Client: The target is a DUF4255 domain-containing protein from Cytophagales.

Target sequence: MIYSAVSVIAELANDYITKRFGQSEEKVIVSNIVNPDGSMAVTEPDKIILSLVNLQQETVNQKNHSGNTYRPINMNLFLLFSASFNDGNYAEGLRYLSAVISFFQAHKVMNHRNTPELDNSVDKLTFEIVNQDLQNLSHLWGTIGGKYLPSILYKVRMVTFQEGVLTSNDVPFSGFGTNF

Starting minibinder: SSKLAALLKEFFALADGDDVSDEVKAKVEELLDAIIDELAELAESGNMQKVLYIFNAVFAHMYRFERRRKAKKKNQ

Co-folded model of the target and the binder:
Amino acid sequence: MIYSAVSVIAELANDYITKRFGQSEEKVIVSNIVNPDGSMAVTEPDKIILSLVNLQQETVNQKNHSGNTYRPINMNLFLLFSASFNDGNYAEGLRYLSAVISFFQAHKVMNHRNTPELDNSVDKLTFEIVNQDLQNLSHLWGTIGGKYLPSILYKVRMVTFQEGVLTSNDVPFSGFGTNF
Amino acid sequence: SSKLAALLKEFFALADGDDVSDEVKAKVEELLDAIIDELAELAESGNMQKVLYIFNAVFAHMYRFERRRKAKKKNQ
């Protein structure tokens, strides 16, 4: 579920970005930013590094048309897009980050109608840019442990199907298999 | 867990190797599915930082494996 969702996002973002910039190679790479030893995990220059930096479970009380209460599982995926470009290409890196924003403007909702590649257990993905104040930005990059990179953080809300009248407690969904 | 460590060792050995045949791809995907199942158990124990690190790492190695595979198909 989560792996396939990140894979679809990365694939579609790459298709959009490579077409927009006339590139033949993929520019978005899903990876950690640094290795445990502090070295860069991506050694290729001029890439957008896409990293899963947090997961949150969200349980929402909802009613169906019959008035019964359902508790679907919503997962919030926090995806960080970081521009790892050489110093001479810093402005180019910002152009690619702007293209990430444009990609999500063009793909506000991913569902099975417009994105047949979505895992069958996923109803839809919705996207929201996460505004970071300077303190939270400093904490994020302090935790990463590498050199600061220009970046954009997205919250991806993954809405899952419920099987029958089941709640999130009764049937785990695929992906990591549990809700914590 | 020792099961997760063994799965990761085998996954990285195959995913980083030169053999990108359909046979190896099938094995790499099988190992990936088993790793995702073990990450679910690790998440239940509350070790989220390790889960996120391993997720990004296996994804990156799978991505590089698929790129090498696509490149070999183009040259054939």
């Amino acid at each position: 579920m989560i792996y396939s969702a990140v894979s679809v996002i990365a694939e579609l973002a790459n298709d959009y970005i490579t077409k927009r910039f006339g590139q033949s190679e993929e520019k978005v790479i899903v990876s950690n930013i640094v290795n445990p030893d502090g070295s860069m995990a991506v050694t290729e220059p001029d890439k957008i590094i896409l990293s899963l930096v947090n997961l949150q479970q969200e349980t929402v009380n909802q009613k169906n048309h019959s008035g019964n209460t359902y508790r679907p599982i919503n997962m919030n995926l926090f995806l960080l897009f970081s521009a790892s470009f050489n110093d001479g290409n810093y402005a180019e890196g910002l152009r690619y980050l702007s293209a990430v924003i444009s990609f999500f403007q063009a793909h506000k909702v991913m569902n099975h109608r417009n994105t047949p590649e979505l895992d069958n257990s996923v109803d839809k993905l919705t996207f929201e840019i996460v505004n970071q104040d300077l303190q939270n930005l400093s904490h994020l990059w302090g935790t990463i442990g590498g050199k600061y990179l220009p970046s954009i953080l997205y919250k991806v809300r993954m809405v899952t199907f419920q099987e029958g009248v089941l709640t999130s407690n009764d049937v785990p969904f695929s992906g990591f298999g549990t809700n914590f | 867990s020792s099961k997760l460590a063994a799965l990761l060792k085998e996954f990285f050995a195959l995913a980083d190797g030169d053999d990108v045949s359909d046979e190896v791809k099938a094995k790499v995907e099988e190992l990936l599915d088993a790793i995702i199942d073990e990450l679910a158990e690790l998440a239940e124990s509350g070790n989220m930082q390790k889960v996120l690190y391993i997720f990004n790492a296996v994804f990156a190695h799978m991505y590089r494996f698929e790129r090498r595979r696509k490149a070999k198909k183009k040259n054939q």

Consultant: All structures and binding outcomes here are computed, and none has been checked by experiment.

Client: Is predicted binding impaired by L32Y, E44K and N56D?

Consultant: Yes, severely, and the candidate has no reliable placement. Binder Leu32 originally rests on target Tyr3, while Glu44 has no lasting contact. Binder Asn56 hydrogen-bonds to target Asn32 and the backbone of target Leu52. Aspartate brings a charge and cannot donate side-chain hydrogen bonds, so it may be the culprit.

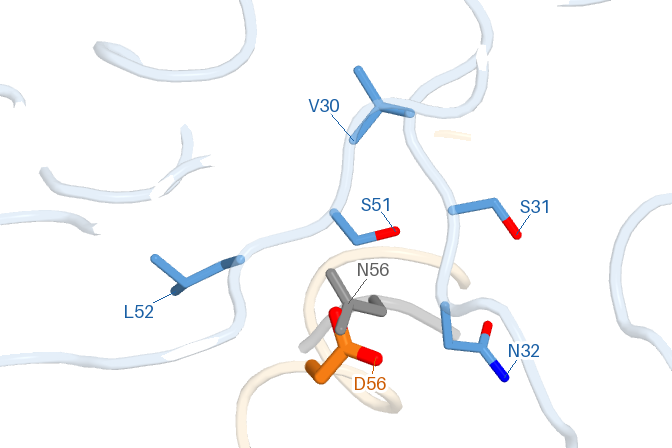
N56D near target Ser31, Asn32 and Leu52, with the old side chain gray, the new one orange and target residues blue. Here and below, any dashes link polar atoms that lie close in one sampled model; the text counts only contacts that most of the models share.

Client: True or false: A43T, E44P and F59G would boost predicted affinity.

Consultant: False; it falls sharply. Binder Phe59 covers target Tyr3, Val6, Ser7 and Val30, whereas glycine only grazes Tyr3 and Val30, probably leaving a hydrophobic gap. Binder Thr43 loses alanine's contact with target Phe180, and Pro44, still away from the target, may distort its helix.

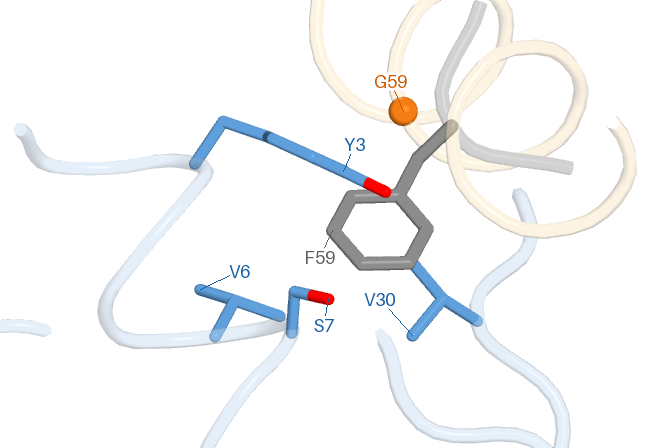
F59G beside target Tyr3, Val6, Ser7 and Val30.

Client: Are M48V and Y53S deleterious to modelled binding?

Consultant: Yes, highly, with no trustworthy complex emerging. In the working design, binder Met48 touches target Phe180, and Tyr53 lies against target Asn32 and Pro36. Both replacements are shorter and plausibly cannot cover those surfaces.

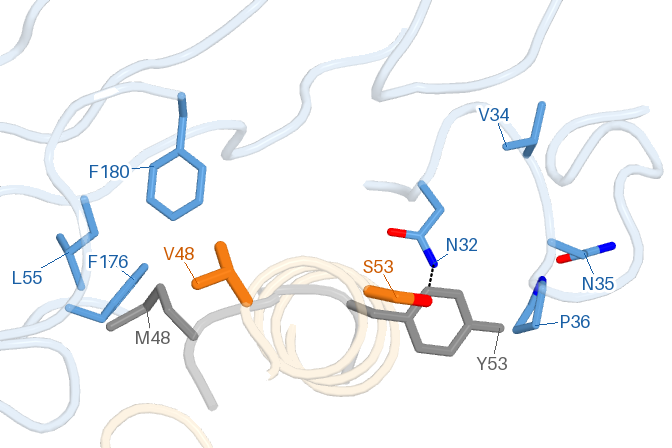
Y53S and M48V with target Asn32, Pro36 and Phe180.

Client: How would L39Y, A43T and A60S change the predicted interaction?

Consultant: They would weaken it greatly. Binder Ser60 keeps alanine's contact with target Ser31 and adds a hydrogen bond to the target's Val30 backbone. But binder positions 39 and 43 let go of target Phe176 and Phe180, respectively, and that lost nonpolar packing may outweigh the new bond.

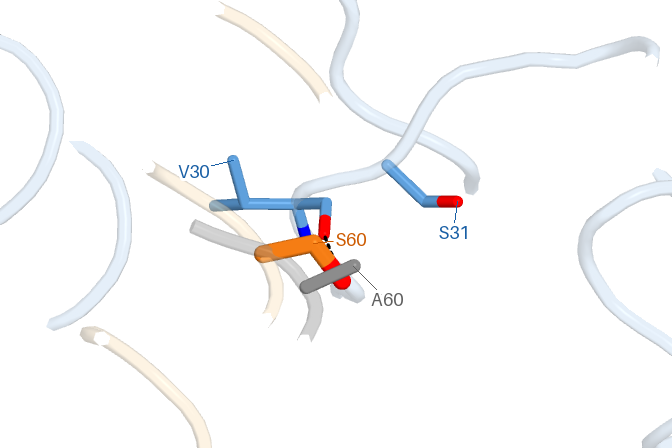
A60S next to target Val30 and Ser31.

Client: With E44K, L52M and N56D, would the modelled complex be more or less stable?

Consultant: Much less stable, and its arrangement becomes uncertain. Binder Leu52 normally sits along the target strand from Leu52 to Leu55, where flexible methionine might fit less snugly. E44K and N56D also appear in the first candidate, so methionine need not be responsible.

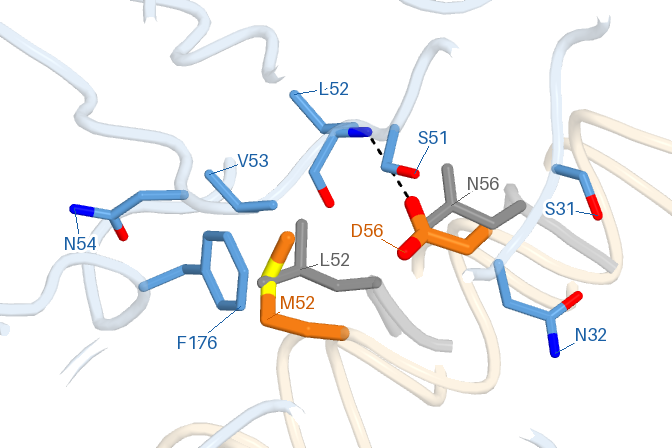
L52M and N56D by target Asn32, Leu52, Val53 and Asn54.

Client: Tighter or looser predicted binding after E44S, L52W and F55N?

Consultant: Far looser, without a dependable binding position. Binder Phe55 ordinarily packs against target Ile2, Tyr3, Val6 and Leu52, a largely nonpolar patch that seems ill suited to asparagine. Tryptophan at binder position 52 may also crowd the target strand.

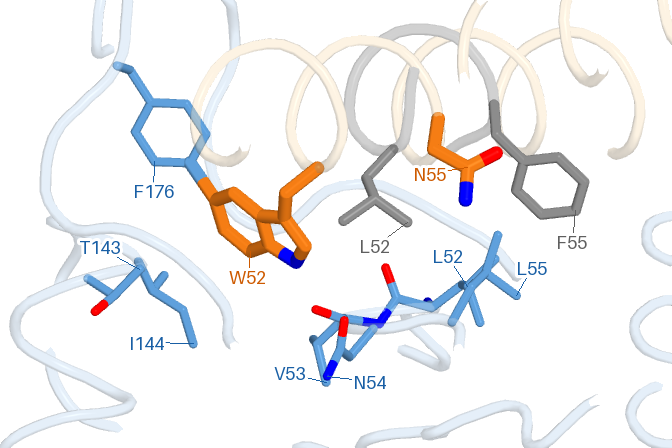
L52W and F55N facing the target's Leu52 to Leu55.

Client: Is computed binding impaired by F59E, A60I and R64Q?

Consultant: Yes, badly, and the binder's placement is unresolved. Glutamate would put a charge where binder Phe59 meets target Val6 and Val30. Isoleucine may be too bulky where binder Ala60 meets target Ser31. Binder Arg64 has only marginal contacts to lose.

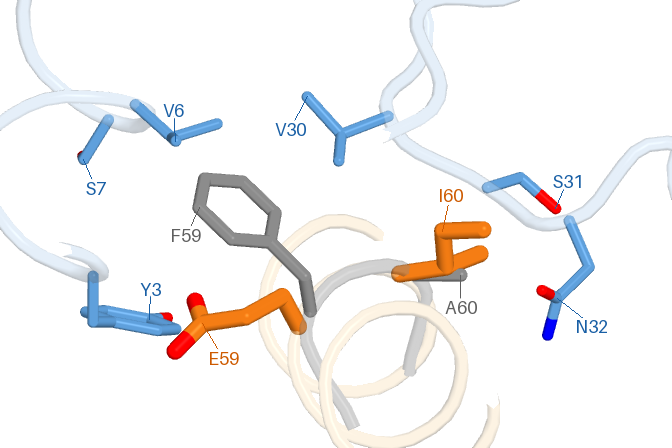
F59E and A60I laid onto the earlier pose, near target Val6, Val30 and Ser31.

Client: True or false: M48L, L52W and F59L would raise expected affinity.

Consultant: False; it drops steeply, and no convincing complex forms. All three stay hydrophobic, which suggests shape matters too. Leucine may not match binder Met48's reach toward target Phe180 or Phe59's broad face against the target helix, and tryptophan again enlarges position 52.

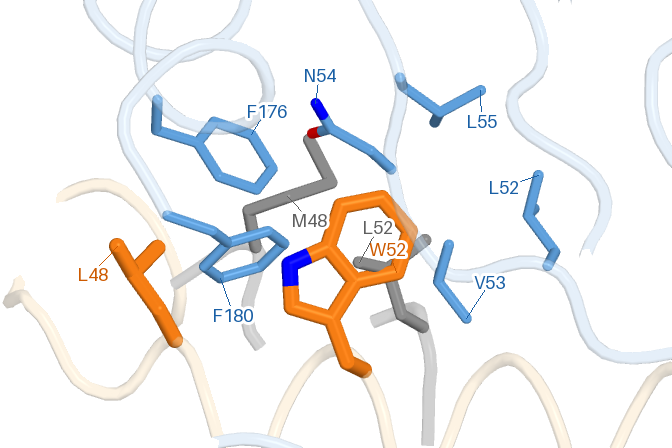
L52W and M48L near target Leu52, Leu55 and Phe180.

Client: Are N56M and F59R deleterious in the prediction?

Consultant: Yes, strongly, leaving the docking in doubt. Methionine cannot reproduce binder Asn56's hydrogen bonds, and arginine brings charge to the patch Phe59 covers. Either could account for the loss.

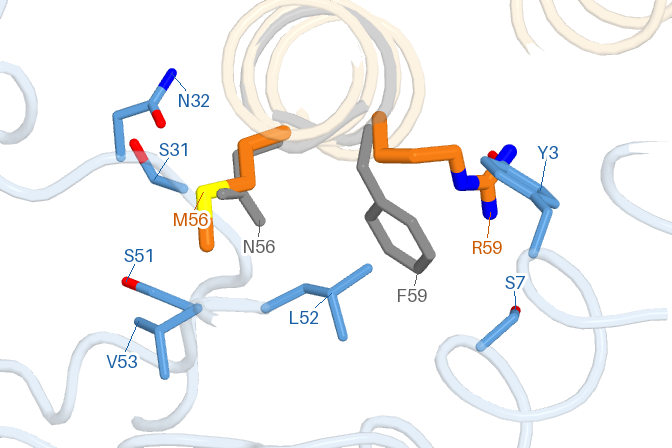
N56M and F59R superimposed on the earlier pose, with target Tyr3, Asn32 and Leu52.

Client: How would E44P, R64L and R67M change the modelled interaction?

Consultant: They would weaken it considerably. The binder's arginines only brush the target, Arg64 near Ser31 and Arg67 near Glu25 and Glu26. Leu64 makes no lasting contact, and Met67 just reaches target Glu26. Binder Tyr63 loses its hydrogen bond to that glutamate. Removing positive charge near acidic residues may hurt, as may the proline.

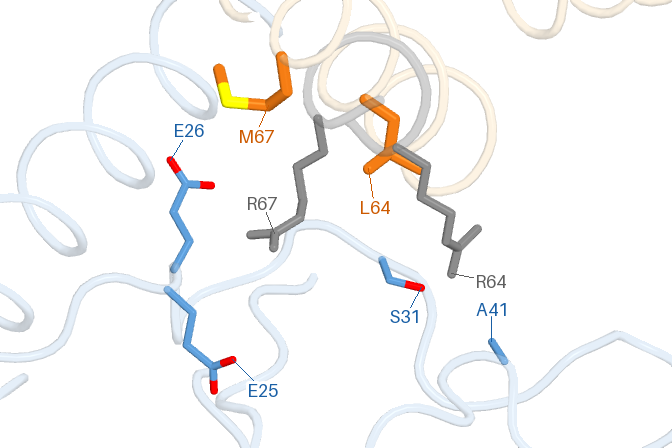
R67M and R64L near target Glu25, Glu26 and Ser31.

Client: Would L52G, N56W and F59I make the predicted complex more or less stable?

Consultant: Far less stable, with no well-defined orientation. Glycine removes binder Leu52's packing on the target strand, tryptophan replaces Asn56's compact hydrogen-bonding amide, and isoleucine lacks Phe59's ring. Their effects cannot be separated.

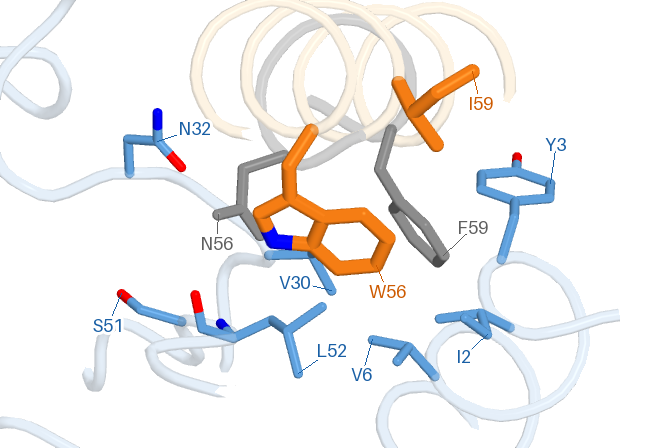
N56W and F59I among target Tyr3, Val6, Asn32 and Leu52.

Client: Tighter or looser modelled binding after D16E, E41K and N47G?

Consultant: Tighter, and this candidate becomes the working design. None of these positions holds a target contact before or after. Elsewhere, binder Leu39 and Val51 gain packing on target Phe180, and Met48 on target Phe176. Glycine in the binder's loop might help the helices settle, but the cause is unclear.

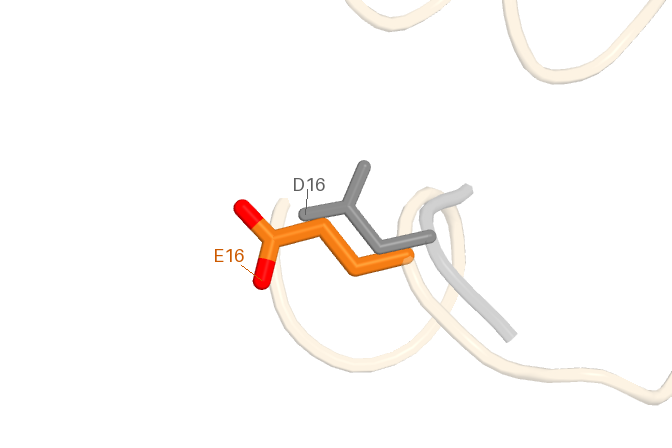
D16E, with no target residue close enough to draw.

Client: Is predicted binding impaired by A13G, A40L and A57E?

Consultant: Not at all; it's enhanced, and all three are carried forward. Binder Ala40 only skims target Phe176 and Phe180, whereas Leu40 packs against target Ile2. Binder Glu57 turns a faint contact with target Asn32 into a hydrogen bond, and Gly13 stays off the interface. The binder shifts, bringing its Gln49, Phe55 and Phe59 onto target Thr143, Leu55 and Ile2, respectively, while giving up some packing on target Tyr3 and Phe180. Either longer side chain could be helping.

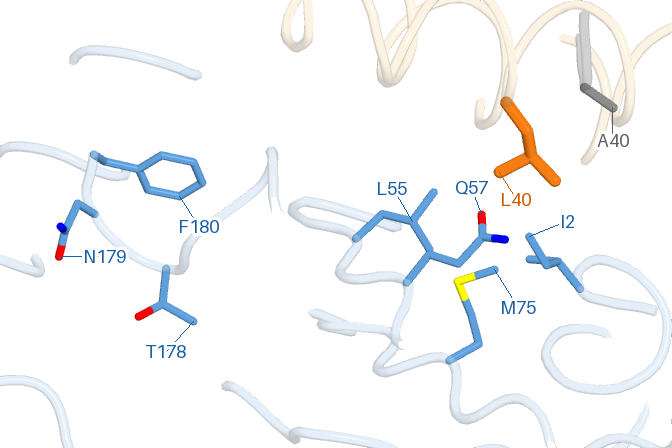
A40L with target Ile2, Met75 and Phe180.

Client: True or false: I36T and H61R would boost computed affinity.

Consultant: True, it goes up, and both join the working design. Binder position 36 only grazes the start of the target chain, before and after, and position 61 has no lasting contact. The gain may be indirect: binder Leu40 now reaches target Met75, and binder Leu52 packs on target Leu55.

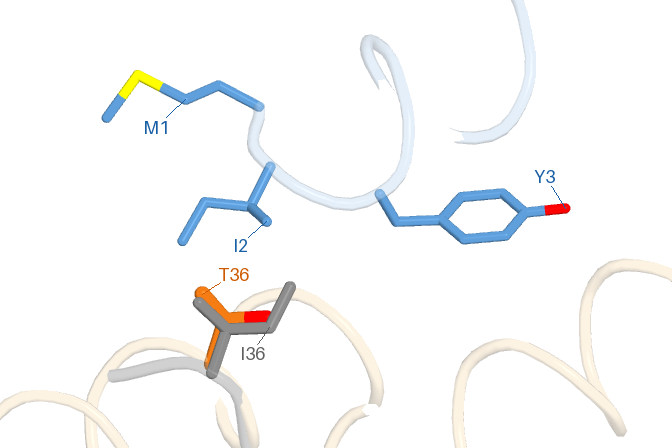
I36T beside target Met1, Ile2 and Tyr3.

Client: Are E66D and R67K deleterious to predicted binding?

Consultant: No, they are about neutral, and the working design stands. Binder Asp66 keeps glutamate's hydrogen bond to target Tyr3 but not its packing. Binder Arg67 by now forms salt bridges with target Glu11 and Glu26, and lysine keeps the one to Glu26. Preserving the charges seems sufficient.

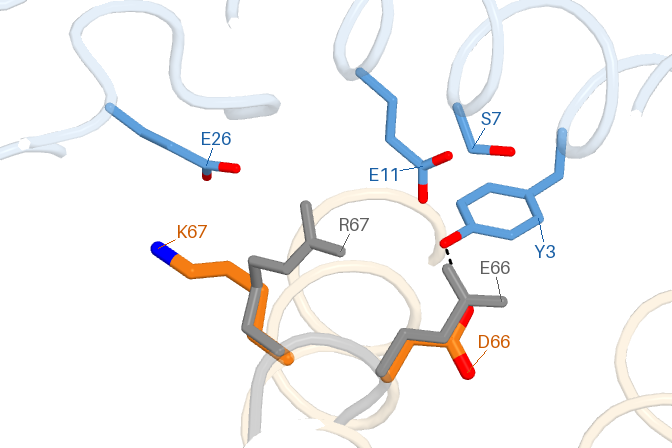
E66D and R67K with target Tyr3, Glu11 and Glu26.

Client: How would V24T and E66D change the expected interaction?

Consultant: They likely wouldn't change it, and neither is kept. Binder position 24 is off the interface either way, and Asp66 again hydrogen-bonds to target Tyr3, suggesting that glutamate's extra packing matters little.

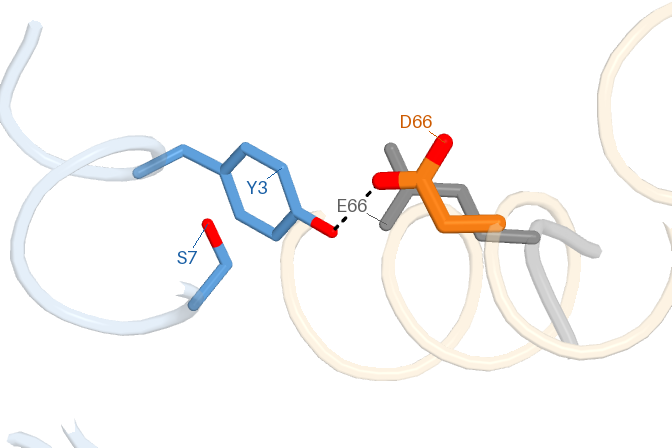
E66D near target Tyr3 and Ser7.

Client: Which design is best overall?

Consultant: The one combining A13G, D16E, I36T, A40L, E41K, N47G, A57E and H61R. It is predicted to bind far better than the starting design, with a confidently modelled interface.

Final sequence: SSKLAALLKEFFGLAEGDDVSDEVKAKVEELLDAITDELLKLAESGGMQKVLYIFNEVFARMYRFERRRKAKKKNQ

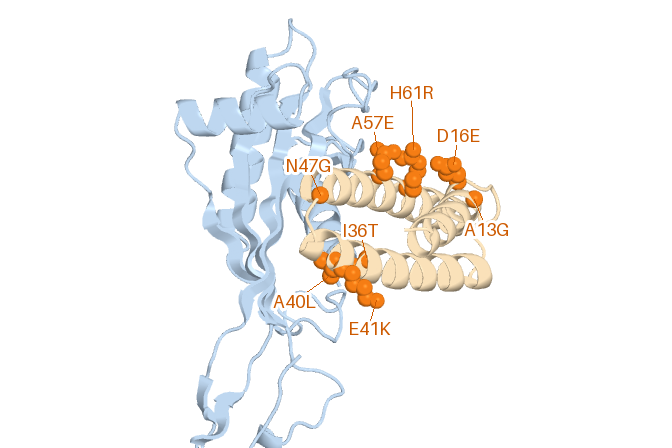
The whole final complex, with the target pale blue, the binder pale orange and the changed side chains as orange spheres.

Client: What does this target want from a binder?

Consultant: The predictions favor an interface carried mainly by the binder's third helix. Its nonpolar side chains are Leu52 and Phe55 against the target strand around Leu52 and Leu55, Tyr53 against target Pro36, and Phe59 over target Ile2, Tyr3 and Val6. From the second helix, Leu40 adds hydrophobic reach to target Ile2 and Met75.

On the polar side, they favor binder Asn56 hydrogen-bonding to target Asn32 and the Leu52 backbone, with Glu57 also engaging Asn32 and Tyr63 reaching target Asn14. Binder position 66 suits an acid beside target Tyr3, and position 67 a positive charge near target Glu26.

They disfavor shrinking, enlarging or charging binder positions 52, 53, 55, 56 and 59, and placing proline at 44. Those mutations always come with others, so individual blame remains an inference. The predicted gains come from keeping that core and adjusting the positions around it.